The target was a DUF985 domain-containing protein from Sphingomonadales.

Target sequence: MFARHKAREHRQDGGQAMDESARAIVDRLGLAPHPEGGWYRETWRAPAEPGVRTAGTAIHFLLEAGQRSHWHRVDAAEIWLWHAGAPLTLSLADSAAGPVRTVRMGGDVLAGESPQAVVPAHAWQAAAPEGGWTLVSCVVAPGFDFAGFELAPPDWAPAAG

Starting binder: MMDLEESFERMFGFLLDMHYQKQNSGKDFDIDDLTDEEIEEIFKLALKYFKKWLKKYLKHYNK

Modelled complex:
């Protein structure tokens, strides 16, 4: 039922087999399904007084081959930090009217891949790995709050602009 | 067609985990550490956000 239990149930229920390395990472890092797609675990939340929005949060985030982080936006800046796996296409739009721009994330800096990218507050964002799984961290500053999170309908995308 | 039940389950699970992590930063989620009252309040919150999202889904899908 819950995020970590659902990950186990997903595998046990005979869903399509996950790449062995991706499965091992999900298990090792204790990742759970995210509402936008993929697998996550909050690894850090800055201390804050009750009622005060924390200075920042960080998660590990994994996308399997064929998964995506569906179009969503947050009311804070979000930093994507590529760690391992396939290159990742990160798509951004400043508003629903577009245009969409992309960043190819990965470790091959000399080939033009960016290991780090910043999504401005309130910008629409989506992501998909290129041909395999991708592991990143995502940092949100000020810290992530679900009240400021908006997930788009499943087949929605920003306009071409 | 989108699986609405799965979408709700993901939202509910995510909100439970967020609540847990605010009090237990860095620990693995454990439902037994939450009271029935906490679970009920988070369920209501999940339903609130799910309804908001569902209204957008239905408006978009019926265009």
């Amino acid at each position: 039922m819950f995020a970590r239990h659902k990950a186990r149930e997903h595998r046990q229920d005979g869903g399509q087999a996950m790449d062995e390395s991706a499965r091992a990472i999900v298990d090792r890092l204790g990742l759970a399904p995210h509402p936008e797609g993929g697998w996550y675990r909050e690894t850090w939340r800055a201390p804050a007084e009750p009622g005060v929005r924390t200075a920042g949060t960080a998660i590990h985030f994994l996308l399997e081959a064929g998964q995506r982080s569906h179009w969503h936006r947050v009311d804070a800046a979000e930093i994507w930090l590529w760690h391992a796996g396939a290159p990742l296409t990160l798509s951004l739009a400043d508003s629903a009217a577009g245009p969409v721009r992309t960043v190819r994330m990965g470790g091959d800096v000399l080939a033009g891949e960016s290991p780090q990218a910043v999504v401005p507050a309130h910008a629409w964002q989506a992501a998909a790995p290129e041909g395999g799984w991708t592991l990143v961290s995502c940092v949100v500053a000020p810290g992530f709050d679900f009240a400021g999170f908006e997930l788009a309908p499943p087949d929605w995308a920003p306009a071409a602009g | 067609m989108m699986d609405l039940e799965e979408s709700f389950e993901r939202m509910f699970g995510f909100l439970l985990d967020m609540h847990y992590q605010k009090q237990n930063s860095g620990k693995d989620f454990d439902i037994d550490d939450l009271t029935d009252e906490e679970i009920e309040e988070i369920f209501k919150l999940a339903l609130k956000y799910f309804k908001k999202w569902l209204k957008k889904y239905l408006k978009h899908y019926n265009k």

All structures and binding effects described here came from computational predictions of the complex, not from measurements.

The first design carried D17R in the binder's first helix, where Asp17 had hydrogen-bonded to the target's Tyr40. Predicted binding improved greatly, and this became the current lead. Arg17 gave up that bond and lay against the target's Ala32. Its longer reach or the removal of a negative charge may have helped.

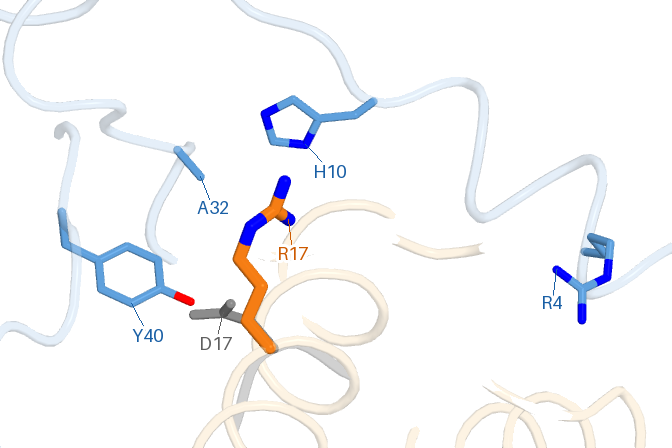
D17R beside target Arg4, His10, Ala32 and Tyr40, with the old side chain in gray, the new one in orange and target residues in blue. Each close-up shows one of several predicted models, with close polar atoms joined by dashes; the text goes by what most predictions agree on, which may be fewer bonds.

F12M replaced a first-helix ring that rested on the target's Ala3, Lys6 and Ala7. The model made this design less likely to bind, so Phe12 stayed. Met12 found no stable contact, the binder shifted, and its Trp53 left the target's Leu151 and Pro154. A bulky aromatic here may help seat the binder.

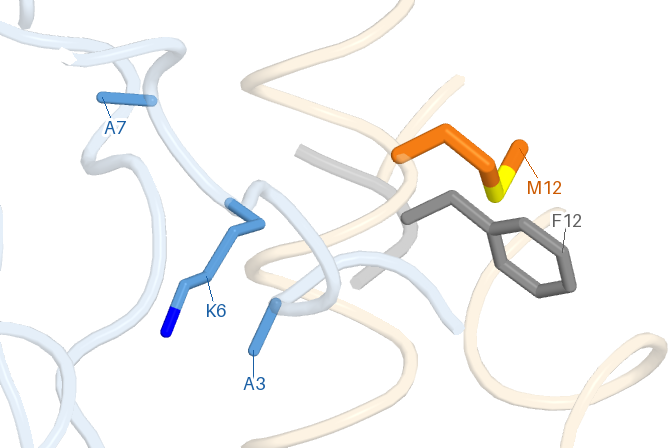
F12M with target Ala3, Lys6 and Ala7.

E5D shortened a first-helix glutamate that formed a salt bridge with the target's Lys6 while lying near the target's like-charged Glu9. Predicted binding was reduced, and the substitution was dropped. Asp5 made no lasting contact, probably because it was too short to reach the lysine.

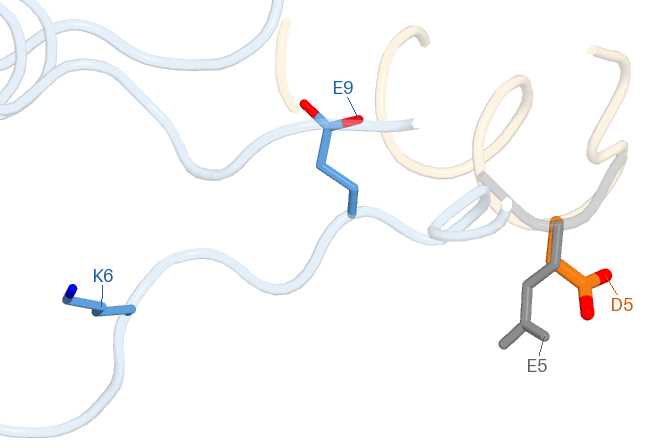
E5D near target Lys6 and Glu9.

In the same helix, L15F enlarged a leucine that touched the target's Phe146. By the model, binding became less likely, and Leu15 was retained. Phe15 still met that ring, but the binder's Tyr49 exchanged its contact with target Ala147 for hydrogen bonds to the target backbone. The extra bulk may have crowded this patch.

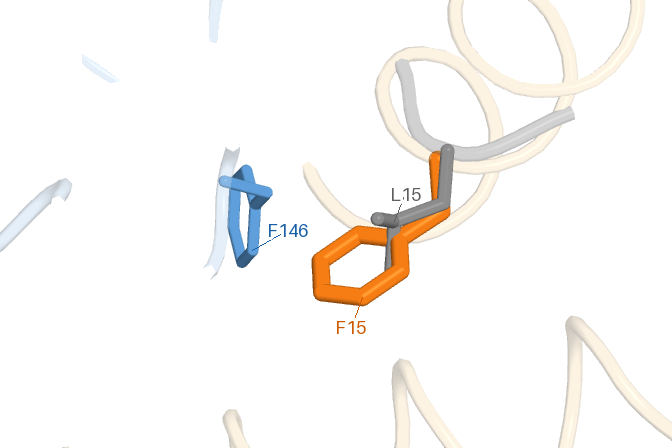
L15F and target Phe146.

W53Y altered the second helix, where Trp53 lay against the target's Leu151 and Pro154 and hydrogen-bonded to its backbone at Ala152. The design improved predicted binding and became the current lead. Tyr53 kept only the Leu151 contact, but binder Tyr61 now reached target Pro154 and Asp155, and binder Met11 met target Phe146. The smaller ring perhaps let the surrounding interface settle.

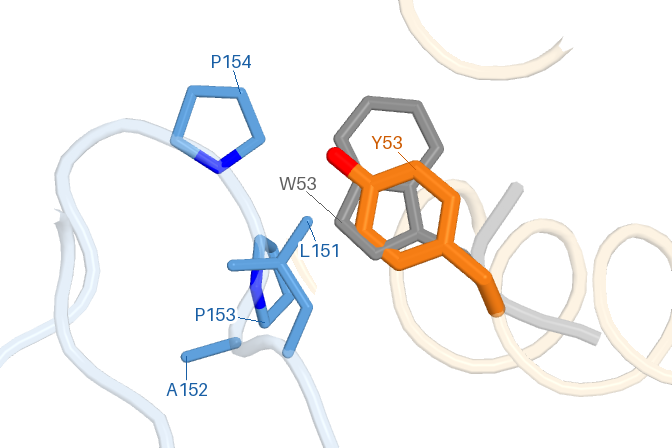
W53Y alongside target Leu151, Ala152, Pro153 and Pro154.

K22Y replaced a first-helix lysine that lay along the target's Arg45 despite their shared positive charge. Predicted binding fell sharply, and the current lead stood. Tyr22 only grazed the arginine, the binder moved, and its Lys56 ended up near the target's like-charged Arg73. A flexible chain seemed to fit here better than a rigid ring.

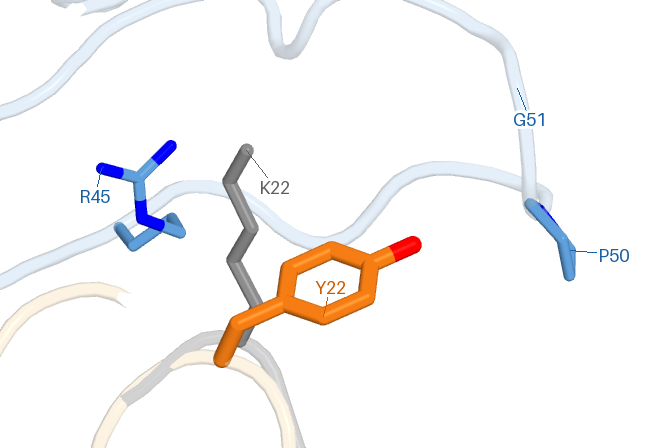
K22Y with target Arg45, Pro50 and Gly51.

D3E lengthened a residue in the binder's N-terminal loop that had no consistent contact with the target. Predicted binding was essentially unchanged, and Asp3 was kept. Glu3 found no partner either, which probably explained the indifference.

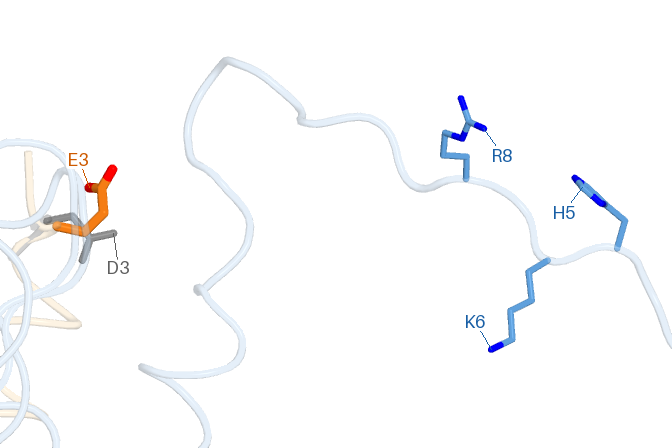
D3E near target His5, Lys6 and Arg8.

M18E put an acid in place of a first-helix methionine that touched the target's Phe144. This design was more likely to bind, by the model, and took over as the current lead. Glu18 rested against the target's Phe146 and hydrogen-bonded to its backbone. A carboxylate is a good acceptor for a backbone amide, and that gain apparently outweighed the closeness of the target's Asp145.

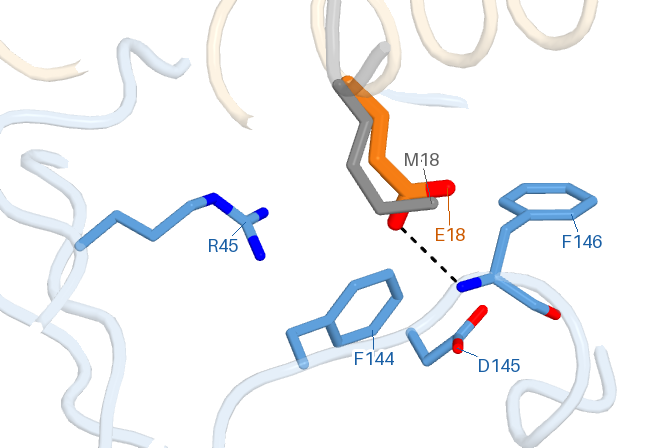
M18E among target Arg45, Phe144, Asp145 and Phe146.

L47D changed a second-helix leucine that made no regular contact with the target. It reduced predicted binding and was not carried forward. Asp47 also stayed off the target, while binder Tyr61 lost a hydrogen bond to the backbone of target Asp155. Local contacts did not explain this, though aspartate is a poor helix former and may have unsettled the binder's fold.

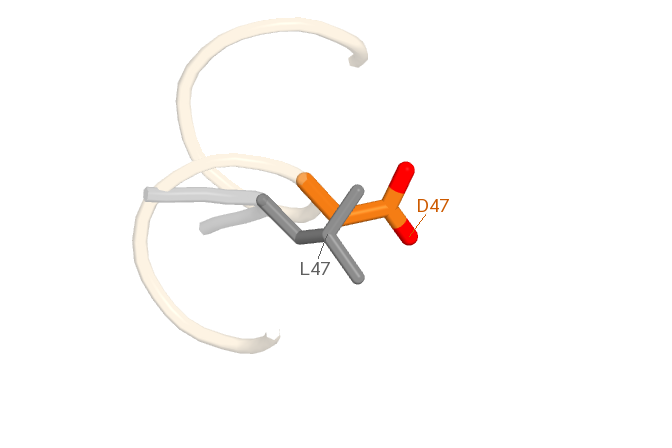
L47D, with no target residue close enough to be drawn.

F43Y added a hydroxyl to a second-helix ring that sat against the target's Phe2 and Ala3. The model showed no real change in binding, so Phe43 remained. Tyr43 had the same partners, suggesting that the ring did the work.

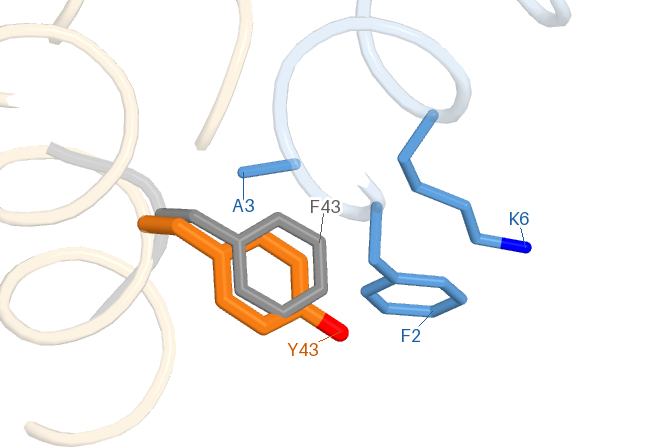
F43Y beside target Phe2, Ala3 and Lys6.

R10F replaced a first-helix arginine that ran along the target's Pro33, His34 and Pro35 and hydrogen-bonded to the His34 backbone. The design was far less likely to bind, by the model, and was set aside. Phe10 touched target His34, Pro35 and Phe149, but binder Met11 and Phe14 both lost hold of that proline, and Phe14 also left the histidine. The stiff ring probably displaced its neighbours.

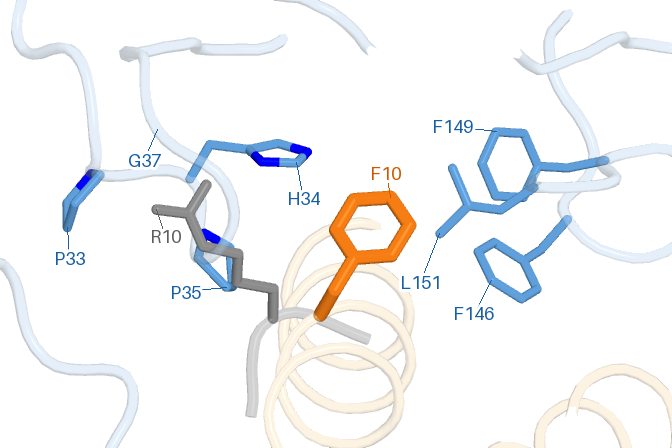
R10F with target Pro33, His34, Pro35, Gly37, Phe146, Phe149 and Leu151.

In the second helix, I39L reshaped a side chain that touched the target's Ala3 and Arg4. Predicted binding held about level, and the current lead kept Ile39. Leu39 had no persistent target contact, so the original packing seemed to contribute little.

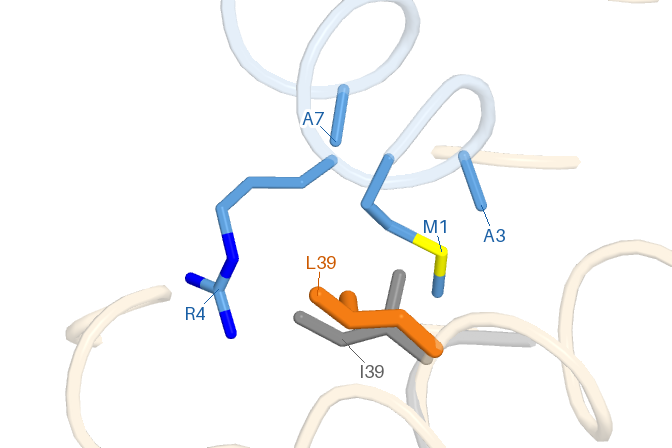
I39L near target Met1, Ala3, Arg4 and Ala7.

I31V trimmed an isoleucine in the loop between the binder's helices, where it touched the target's Ala7. This left predicted binding much as it was, and it was not adopted. Val31 reached the target's Arg8 and Arg11 as well as Ala7, but the added contacts were apparently of little value.

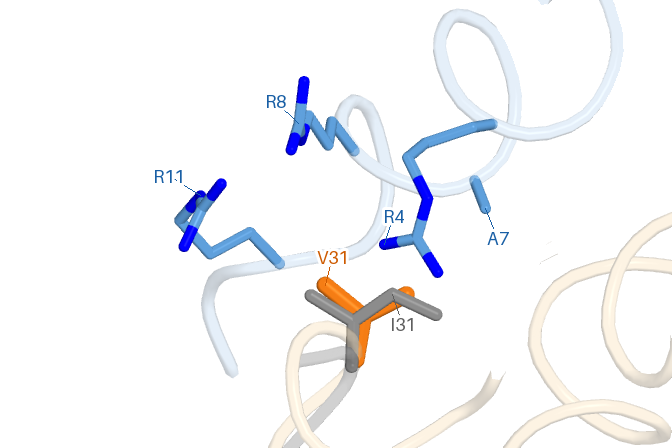
I31V with target Arg4, Ala7, Arg8 and Arg11.

R10L placed an aliphatic side chain where binder Arg10 lined the target's Pro33 to Pro35 and bonded to the backbone. Predicted binding was about unchanged, and Arg10 stayed. Leu10 touched both prolines without the hydrogen bond, and binder Met11 and Phe14 kept their contacts. This suggested that R10F had suffered from the ring's shape more than from the loss of charge or hydrogen bonding.

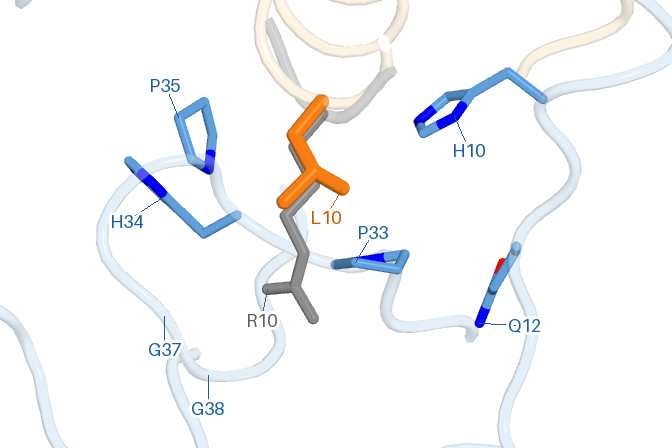
R10L among target His10, Gln12, Pro33, His34, Pro35, Gly37 and Gly38.

Near the end of the second helix, H60Y replaced a histidine that leaned on the target's Pro153 and Trp156. The model found the design about as likely to bind as the current lead, which kept His60. Tyr60 preserved those contacts and added a hydrogen bond to the backbone of target Asp155. Either ring appeared adequate.

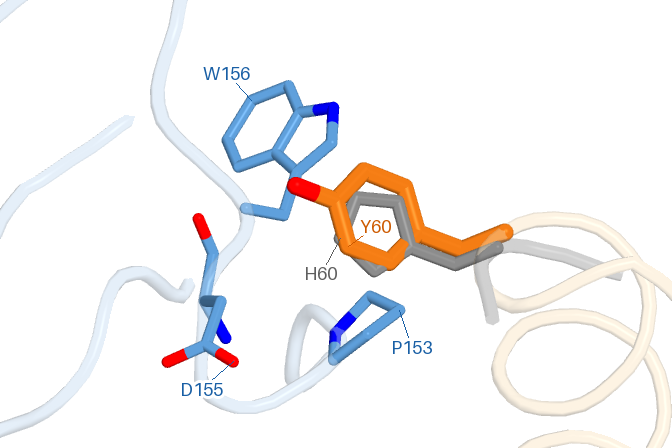
H60Y beside target Pro153, Asp155 and Trp156.

K56I removed a second-helix lysine that formed a salt bridge with the target's Glu150 and a hydrogen bond to its backbone at Leu151. There was no clear effect on predicted binding, and Lys56 was retained. Ile56 lay against target Glu150 and Pro153, so nonpolar packing may have made up for the polar interactions.

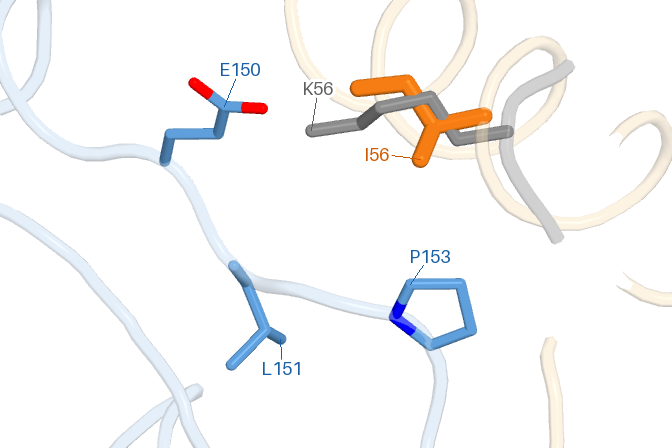
K56I with target Glu150, Leu151 and Pro153.

F12W enlarged the first-helix ring that rested on the target's Ala3, Lys6 and Ala7. Predicted binding remained roughly the same, and Phe12 was kept. Like Met12, Trp12 had no stable target contact, so losing those contacts could not alone explain the cost of F12M. Aromatic bulk may instead have supported the binder's shape or placement.

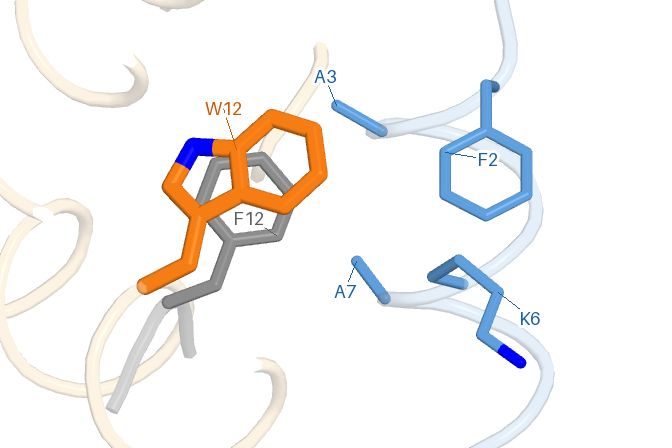
F12W near target Phe2, Ala3, Lys6 and Ala7.

The best design overall combined D17R, M18E and W53Y. Its predicted binding was greatly improved over the start, and its interface was modelled with confidence.

Final binder: MMDLEESFERMFGFLLREHYQKQNSGKDFDIDDLTDEEIEEIFKLALKYFKKYLKKYLKHYNK

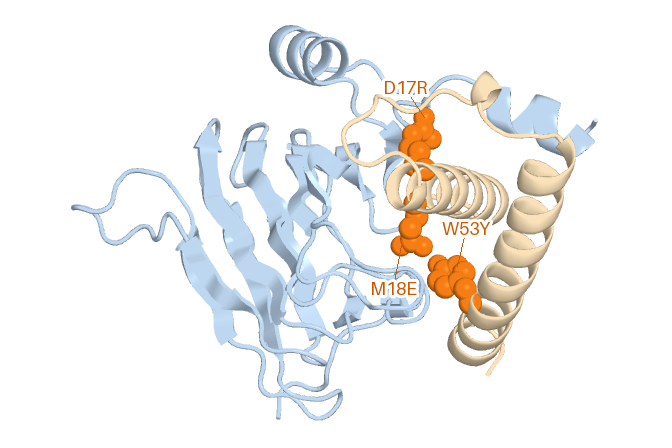
The whole final complex, with the target in pale blue, the binder in pale orange and the side chains changed by D17R, M18E and W53Y as orange spheres.

For this target, the predictions favored a nonpolar face on the binder's first helix. Its Met11, Phe14 and Leu15 gathered around target Phe146, with Phe14 also reaching target His34, Pro35, Tyr40 and Phe144. Beside that face, they favored arginine over aspartate at binder position 17 and a glutamate at 18 able to bond to the target backbone. Position 10 accepted arginine or leucine, and position 12 phenylalanine or tryptophan.

On the binder's second helix, Tyr49, Tyr53, Tyr57, His60 and Tyr61 followed the target from Phe146 to Trp156, with tyrosine preferred to tryptophan at 53. The binder's Glu9, Asp28, Asp32 and Asp36 paired with the target's Lys6, Arg41, Arg8 and Arg4, respectively, although their importance was not tested. Binder positions 3, 31, 39, 43, 56 and 60 tolerated the substitutions tried. The predictions argued against phenylalanine at binder positions 10 and 15, tyrosine at 22, methionine at 12, a shorter acid at 5, and aspartate within the helix at 47.